Biochemist: The target is a bacterial DUF6922 domain-containing protein: MEFNKNLFWDVQVETLDLEKHARFIIERVVSRGNRQDWQLLKRVYGKERIRDEAVRIRSLDKKTVSFLSVYLGLEKAEFRCCS

The starting antibody Fv, with each chain numbered sequentially, is: VH: QVQLQQSGAELMKPGASVKISCKSTGYTSPIIIIEWIKQRPGHGLEWIGEINLSIGGRNYNEKFKGKATFTADTSSNTAYMQLSSLTFEDSAVYYCARIVLTGNGISGYYWGQGTSVTVSS VL: DIVMTQSPSSLSASLGGRVTITCKASQDVGKYVGWYQHRPGKGPRLLIHYSGNLAPGIPSRFSGGGSGRDYSFNISNLEPEDIATYYCLQDFLDYTFGGGTKLEIK

A model of the two together, with the target as the first chain:
């Protein structure tokens, strides 16, 4: 796993699948990841997949929503966490 | 060692489409990301976008949305870029590139030899 | 879109000399700036990433720095192989190259 293992303290990292667990991985990286983790996330999933998953995340903190709104070009009301 | 082999030069007419390939060999990684770069004579380099060969993640420069489409064959570690509705401005050398990441940084950055696309009537 | 304004567009310098190239971003790009060398007849080569980190195998006579909107790139002890066009690239939100700097050595 190229992502920082510390993001996944509560699961066995070897059981994570990039495709199946995309929303979970995206949520952890955007909420808790460092700059390197974020750069890797963009490269792994692409902007369109990150948008599709991020708008469906149930709970995101205020700073994370603001960052994603700018990155994705979306209004905050478009996020499930905020509508 | 990572090597990137691109398909050969293309001579095309305006309005046509062309598909360029980029095959990565050597170092195997669970994540292989191929970037595409355009160089027109006298215009420097433009980043077109990138594709993750493993799960199909894609990022496009907005300027190239609708022009470039990325696909991949994961069994052969080959990335493809299709350019549609060709115009004279699409005449350029197109490079693919691969970044290799280890630990906390870039461990390598490898470029293909370039594919020349010439669009003429 | 983030614009990278690269200066100068061309340089002429002597062997063993020193040059500086700058890029100014249209917004804060958080040090997500790299520097590339494109020599005639060769593919582009990454020299510097994350503002100041040398890419593997790149000699320490290449260096970079800066933050926020203002970034610089330096070559010292110029060698004939340094004849090339140099580009900055930001990869903060999307990807944008600067206009390039053509370096000639007299």
């Amino acid at each position: 796993m190229e992502f920082n293992k510390n993001l996944f303290w509560d699961v066995q990292v070897e059981t994570l699948d990039l495709e199946k667990h995309a929303r979970f991985i995206i949520e952890r990286v955007v909420s808790r990841g460092n700059r390197q983790d974020w750069q890797l996330l963009k490269r792994v999933y692409g902007k369109e997949r990150i948008r599709d998953e991020a708008v469906r995340i149930r709970s995101l903190d205020k700073k994370t929503v603001s960052f994603l709104s700018v990155y994705l070009g979306l209004e905050k009301a478009e996020f499930r966490c905020c509508s | 060692q990572v090597q990137l082999q691109q398909s050969g030069a293309e001579l095309m007419k305006p309005g046509a489409s062309v598909k360029i390939s980029c095959k990565s060999t050597g170092y195997t990684s669970p994540i292989i990301i191929i970037e595409w770069i355009k160089q027109r004579p006298g215009h420097g380099l433009e980043w077109i976008g990138e594709i993750n060969l493993s799960i199909g993640g894609r990022n496009y420069n907005e300027k190239f949305k609708g022009k470039a489409t990325f696909t991949a064959d994961t069994s052969s570690n080959t990335a493809y870029m299709q350019l549609s509705s060709l115009t004279f401005e699409d005449s350029a050398v197109y490079y693919c590139a691969r970044i290799v990441l280890t630990g906390n940084g870039i461990s390598g950055y490898y470029w293909g030899q370039g594919t020349s696309v010439t669009v003429s009537s | 879109d983030i614009v990278m304004t690269q200066s100068p567009s061309s340089l002429s310098a002597s062997l063993g000399g020193r040059v500086t190239i700058t890029c100014k971003a249209s917004q804060d790009v958080g040090k997500y700036v790299g520097w590339y060398q494109h020599r005639p007849g060769k593919g582009p080569r990454l020299l510097i990433h994350y503002s100041g980190n040398l890419a593997p195998g790149i000699p320490s006579r290449f260096s970079g720095g800066g933050s926020g909107r203002d970034y610089s790139f330096n070559i010292s002890n110029l060698e004939p192989e340094d004849i090339a066009t140099y580009y900055c690239l930001q990869d903060f939100l999307d990807y944008t190259f600067g206009g390039g700097t053509k370096l000639e050595i007299k």

Structural biologist: The structures and all changes in binding are predictions, not measurements.

Biochemist: How does the mutant combining VH S54Q/I106V with VL Y95S fare?

Structural biologist: Predicted binding is improved, so it becomes the parent sequence. VH positions 54 and 106 make no lasting target contact before or after. VL Tyr95 in CDR-L3 grazes the target's Arg43, while serine stays clear. The contacts don't explain the gain, and no single swap can take the credit.

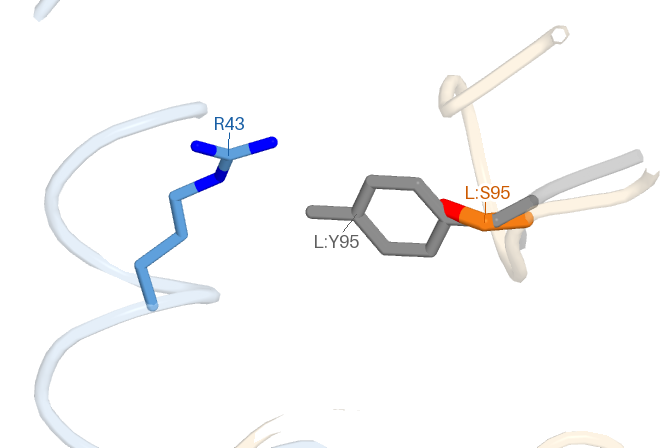
VL Y95S beside Arg43, with the old side chain gray, the new one orange and target residues blue. Here and below, any dashes link polar atoms that lie close in one sampled model; the description keeps to bonds found in a majority of the models.

Biochemist: What about VH N104E in CDR-H3?

Structural biologist: It is predicted to be neutral. Asparagine and glutamate both just brush the target's Gln36, so the new charge finds no partner. Elsewhere, VH Glu50 settles against target Arg43, and VH Asn52 loses a hydrogen bond to the backbone of target Val44. The parent sequence stays.

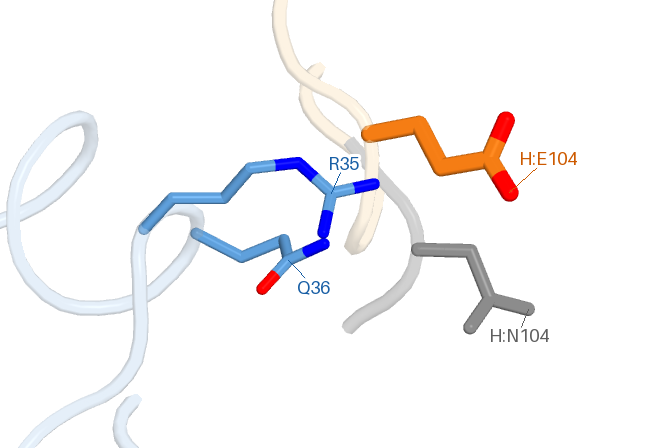
VH N104E near target Arg35 and Gln36, with the old binder overlaid on the new pose.

Biochemist: And VH N52D in CDR-H2?

Structural biologist: Predicted binding is sharply reduced, and no reliable complex emerges. VH Asn52 rests against target Val44 and hydrogen bonds to its backbone. Aspartate has nearly the same shape, but lacks the amide donor and would probably bury a charge against a hydrophobic residue.

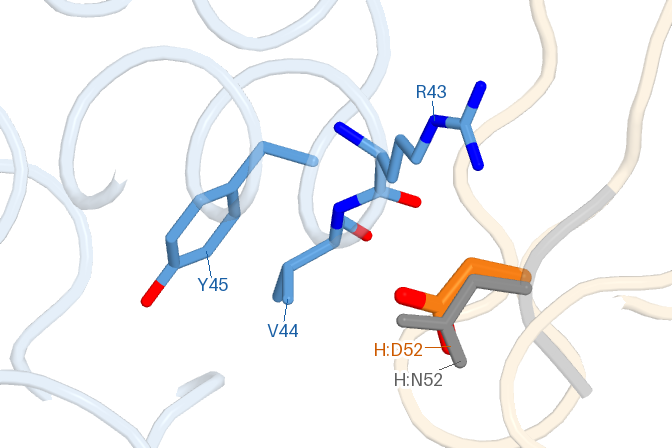
VH N52D overlaid on the earlier pose, with target Arg43, Val44 and Tyr45.

Biochemist: What does VL F92Y do in CDR-L3?

Structural biologist: It leaves predicted binding unchanged and isn't kept. VL Phe92 hydrogen bonds to target Lys42 through its backbone; tyrosine preserves that bond and adds another from its backbone to target Gln39. Main-chain contacts can plausibly survive such a change of ring.

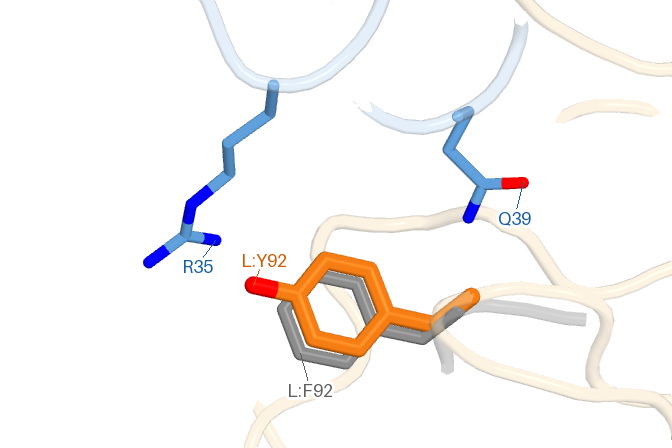
VL F92Y near target Arg35 and Gln39, with the old binder overlaid on the new pose.

Biochemist: How about VH G57N in CDR-H2?

Structural biologist: That is predicted to be strongly deleterious. VH Gly57 skims the target from Arg43 to Gly46, and with asparagine the Fv can't be placed with confidence. There may be no room for a side chain, or the loop may need backbone angles that favor glycine.

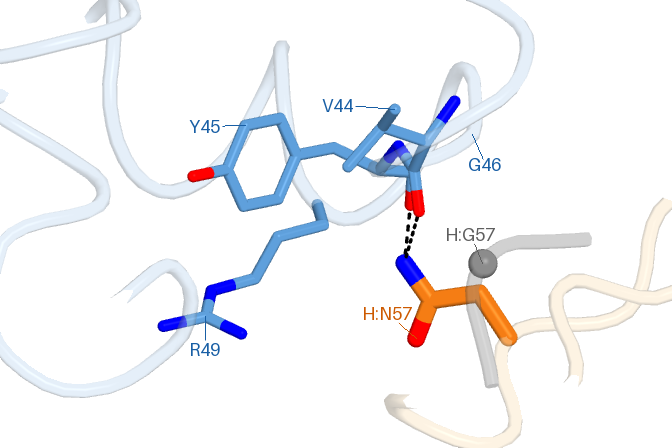
VH G57N with target Val44, Tyr45, Gly46 and Arg49.

Biochemist: Suppose the swap is VH N52Y?

Structural biologist: Predicted binding is greatly reduced, with no trustworthy pose. A bulky ring replaces the small amide that fits against target Val44. Taken with the aspartate result, this suggests a spot sensitive to both size and charge.

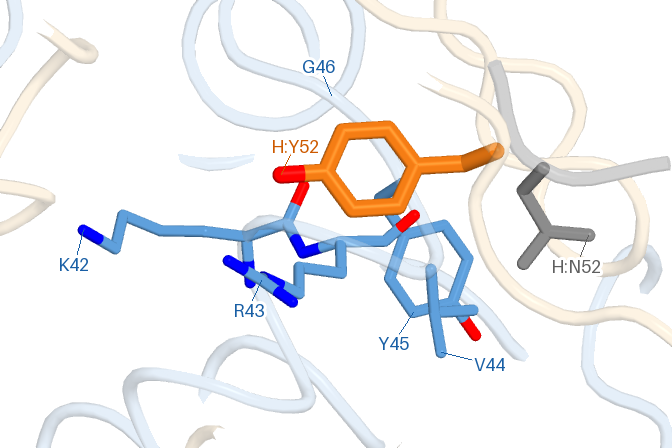
VH N52Y overlaid on the earlier pose, with target Lys42 through Gly46.

Biochemist: And VH G57Y?

Structural biologist: It is also predicted to be strongly deleterious, leaving the binding mode uncertain. Neither an amide nor a ring substitutes for glycine, which fits the idea that this loop must lie close along target Val44 and its neighbors.

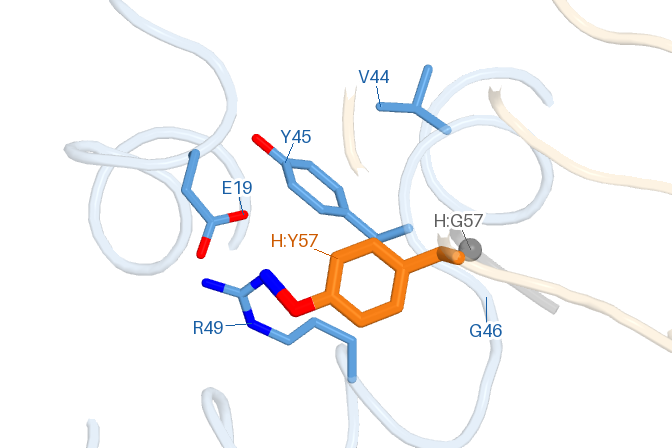
VH G57Y with target Glu19, Val44, Tyr45, Gly46 and Arg49.

Biochemist: What happens with VH N52Q/N59S plus VL F92Q?

Structural biologist: Predicted binding is steeply reduced, and no dependable complex forms. In the parent sequence, VH Asn52 hydrogen bonds to the target backbone at Val44, VH Asn59 does so at Lys42 and Lys47, and the VL Phe92 backbone bonds to Lys42. Lengthening one asparagine and shortening the other could misalign that network, but the three effects can't be separated.

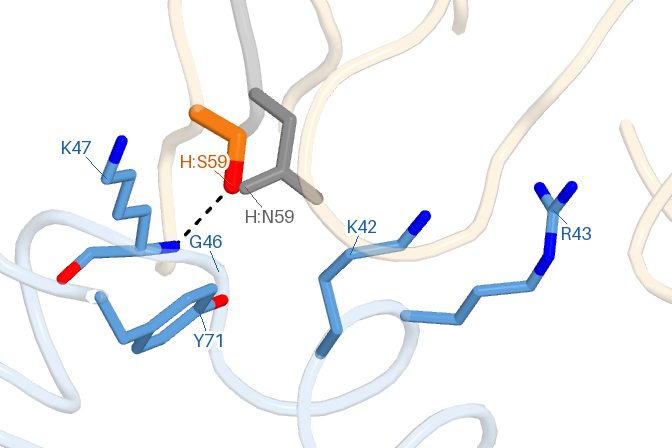
VH N59S with target Lys42, Arg43, Gly46, Lys47 and Tyr71.

Biochemist: And VH R58P together with VL Y50M/F92N?

Structural biologist: The combination is predicted to be strongly deleterious, again without a credible pose. VH Arg58 lightly touches target Tyr45 through Lys47, VL Tyr50 hydrogen bonds to target Arg35, and VL Phe92 has its backbone bond to target Lys42. Proline might distort CDR-H2 beside the sensitive glycine, though no swap is tested alone.

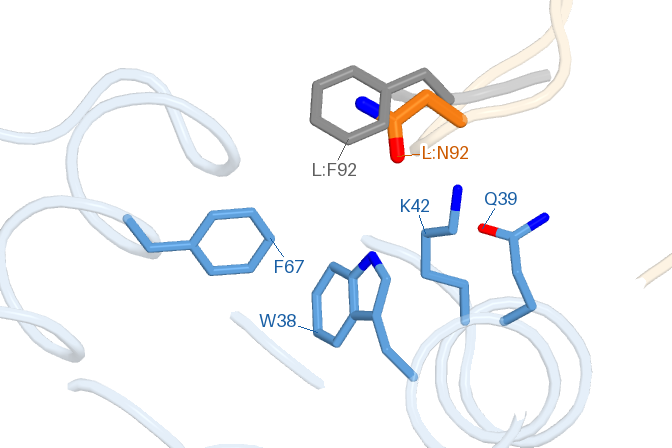
VL F92N overlaid on the earlier pose, with target Trp38, Gln39, Lys42 and Phe67.

Biochemist: What comes of VL G30D in CDR-L1?

Structural biologist: Predicted binding is greatly improved, and this is the new parent sequence. Glycine grazes target Arg35, yet aspartate has no persistent target contact. VH Glu50 and VH Leu101 now lean on target Arg43, while VH Asn52 loses its backbone partner at target Val44, so that bond itself looks dispensable. Attraction to the positive target surface or a steadier loop might help, but the contacts don't establish a cause.

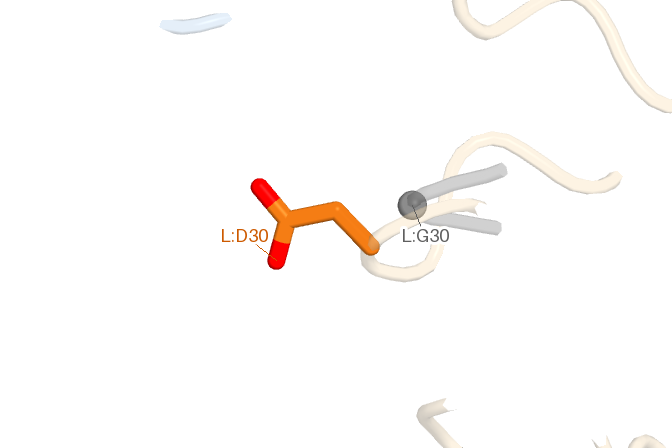
VL G30D, with no target residue near enough to be drawn.

Biochemist: How does VH N59A in CDR-H2 do?

Structural biologist: It is predicted to be deleterious. Asparagine hydrogen bonds to the backbone of target Lys42 and Lys47, whereas alanine only brushes Lys47. VH Asn52 regains its bond, but VH Ile31 and VH Ile55 lose some packing, and VH Lys65 comes near the like-charged target Arg51. The missing amide is the likeliest cause.

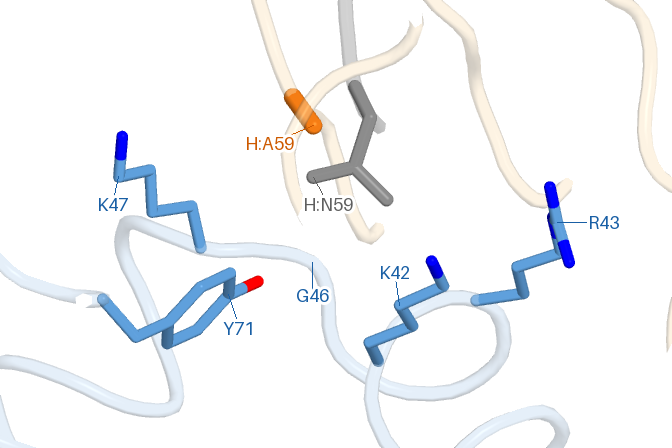
VH N59A with target Lys42, Arg43, Gly46, Lys47 and Tyr71.

Biochemist: What about VH G103D in CDR-H3?

Structural biologist: This swap is predicted to be beneficial and joins the parent sequence. The glycine backbone hydrogen bonds to target Glu2 and Asn34; the aspartate backbone bonds to Gln36 instead. VH Ile31 trades target Glu2 for Phe3 and Leu40, and VH Ile33 reaches target Val44, although VH Leu101 leaves Arg43. Aspartate forms no salt bridge, so the benefit may come from better hydrophobic seating.

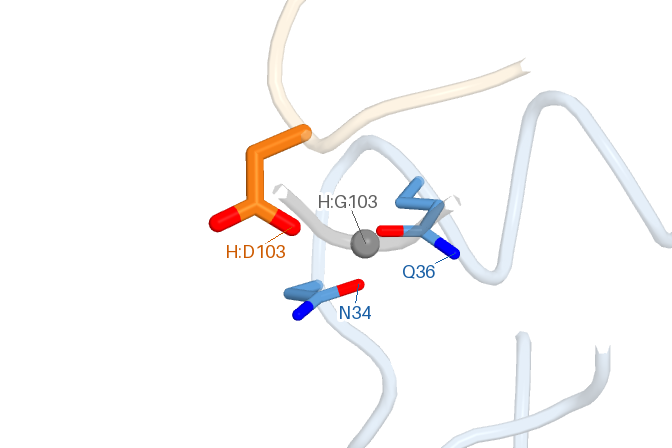
VH G103D near target Asn34 and Gln36, with the old binder overlaid on the new pose.

Biochemist: And VL S95W in CDR-L3?

Structural biologist: Predicted binding is severely reduced. Tryptophan, like serine in the current parent sequence, makes only glancing contact with target Arg43. Meanwhile VH Ile31, VH Ile33 and VH Ile99 lose their packing against target Phe3, Val44 and Arg43, respectively. The large ring may unsettle the neighboring VH loops.

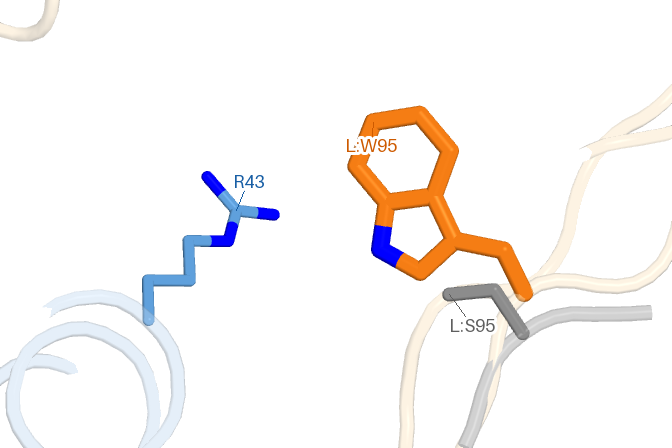
VL S95W beside target Arg43.

Biochemist: What does VL Y50P do in CDR-L2?

Structural biologist: It is predicted to be neutral and isn't carried forward. Proline gives up tyrosine's hydrogen bond to target Arg35, but the VL Asp30 backbone picks up that arginine, and VL Tyr32 meets target Trp38. VH Ile31 and VH Ile33 also shuffle their hydrophobic contacts. These changes may offset one another.

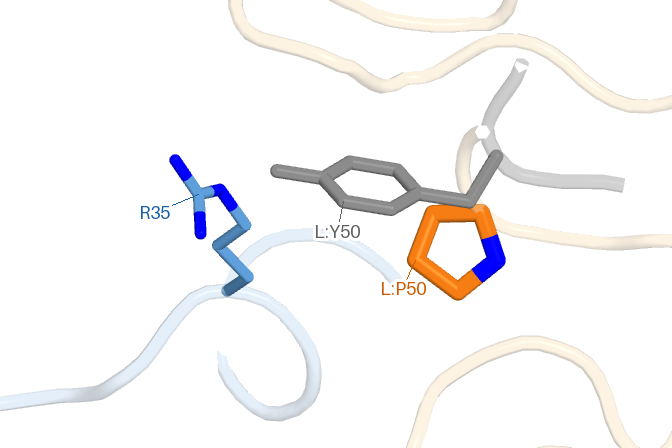
VL Y50P beside target Arg35.

Biochemist: How about VL F92D?

Structural biologist: Predicted binding is unchanged, so phenylalanine stays. Aspartate keeps the backbone bond to target Lys42, adds one to Gln39 and forms a salt bridge with Arg35. However, VL Tyr50 loses its bond to Arg35, so the arginine may simply be exchanging partners.

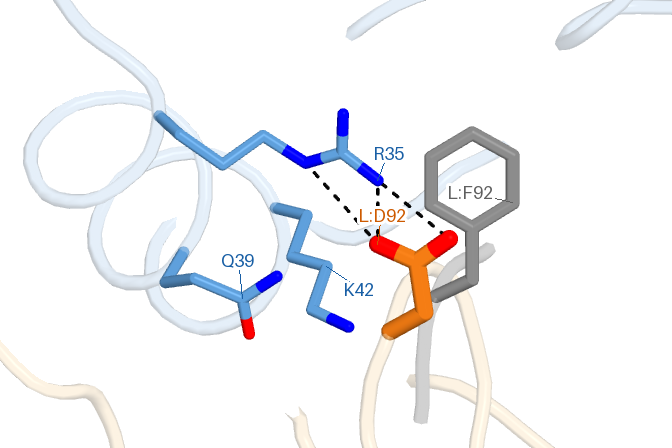
VL F92D with target Arg35, Gln39 and Lys42.

Biochemist: And VH E50H/V100Y with VL Y32T?

Structural biologist: Together they are predicted to be neutral, and the parent sequence stands. In a shifted pose, VH His50 still lies against target Arg43 but replaces glutamate's salt bridge with hydrogen bonds to the backbone of target Lys42 and Arg43. VH Tyr100 loses valine's faint contact with target Met1, and VL Thr32 keeps target Gln39 but not Arg35. That salt bridge seems replaceable, at least in this combination.

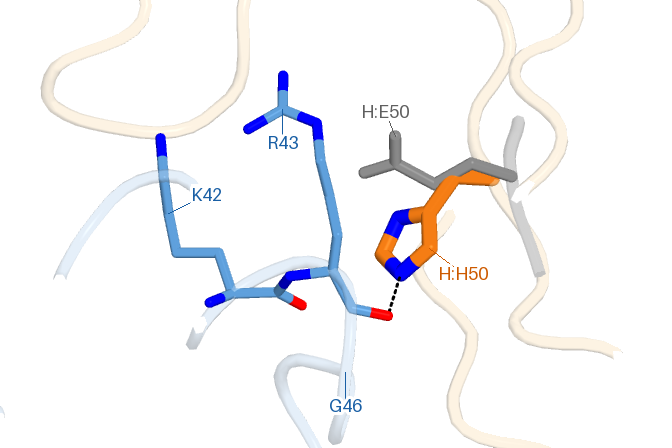
VH E50H with target Lys42, Arg43 and Gly46.

Biochemist: What about VH P30A in CDR-H1?

Structural biologist: It is predicted to be strongly deleterious. Proline only skims target Met1 and Glu2, and alanine has no lasting contact. Yet VH Ile31 loses target Phe3, and both VH Ile33 and the VH Gly57 backbone let go of target Val44. Proline's rigidity probably helps position the isoleucines that follow it.

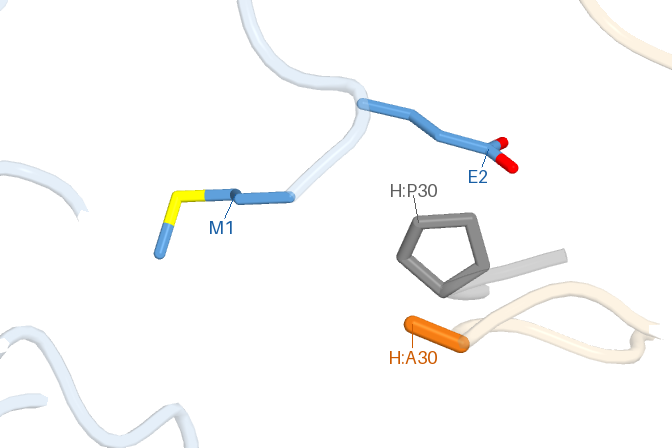
VH P30A with target Met1 and Glu2.

Biochemist: And VH G105N in CDR-H3?

Structural biologist: Predicted binding is reduced. Glycine brushes target Gln39, while asparagine gains a hydrogen bond to target Gln36. But VH Glu35 loses its salt bridge with target Arg43, and VH Ile31 and VH Ile33 slip off target Phe3 and Val44. Those losses appear to outweigh the new peripheral contacts.

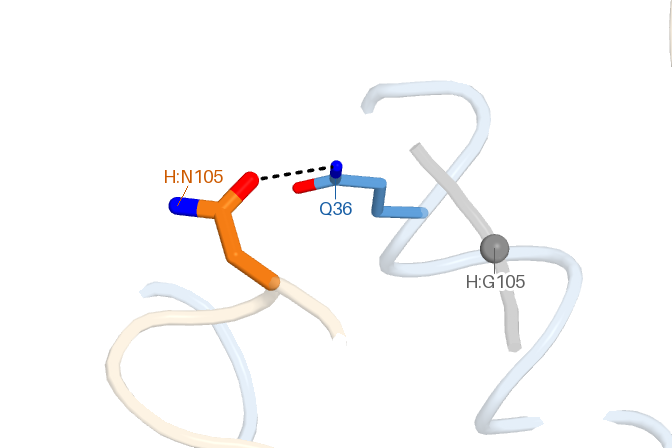
VH G105N near target Gln36, with the old binder overlaid on the new pose.

Biochemist: Which design comes out best overall?

Structural biologist: The one carrying VH S54Q/G103D/I106V and VL G30D/Y95S. Its predicted binding is greatly improved over the start, and its interface is modelled with confidence. Its sequence is: VH: QVQLQQSGAELMKPGASVKISCKSTGYTSPIIIIEWIKQRPGHGLEWIGEINLQIGGRNYNEKFKGKATFTADTSSNTAYMQLSSLTFEDSAVYYCARIVLTDNGVSGYYWGQGTSVTVSS VL: DIVMTQSPSSLSASLGGRVTITCKASQDVDKYVGWYQHRPGKGPRLLIHYSGNLAPGIPSRFSGGGSGRDYSFNISNLEPEDIATYYCLQDFLDSTFGGGTKLEIK

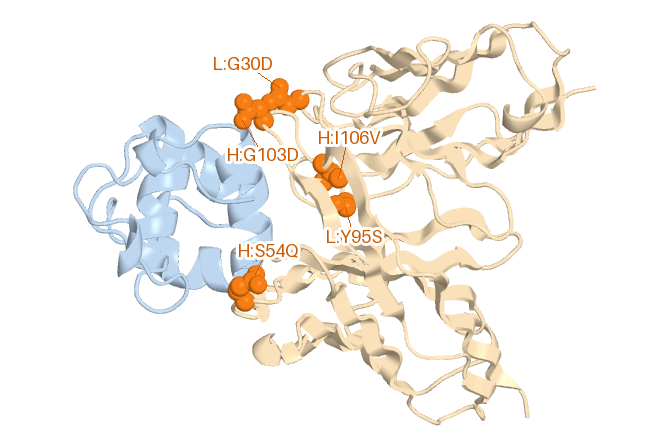
The final complex, with the target pale blue, the binder pale orange and side chains that differ from the start as orange spheres.

Biochemist: So what does this target want from a binder?

Structural biologist: The predictions favor an interface centered on target Arg43 and Val44. Arg43 takes acidic partners, VH Glu35, VH Glu50 and VL Asp91, flanked by VH Ile33 and VH Ile99. The hydrophobic surface of target Phe3, Leu18, Leu40, Val44 and Tyr45 takes aliphatic side chains from VH Ile31, Ile33, Ile55 and Leu101, with VH Pro30 apparently shaping CDR-H1.

Along the target backbone from Lys42 to Lys47, they favor asparagine at VH 52 and 59 and glycine at VH 57. Aspartate is favored at VL 30 and VH 103, although neither forms a salt bridge. VL 50 and 92, near target Arg35, are more forgiving.

The swaps to avoid are charge or bulk at VH 52, a side chain at VH 57, loss of VH Pro30 or the VH Asn59 amide, and tryptophan at VL 95. An extra hydrogen bond at the rim is not expected to help if it disturbs the contacts around target Arg43 and Val44.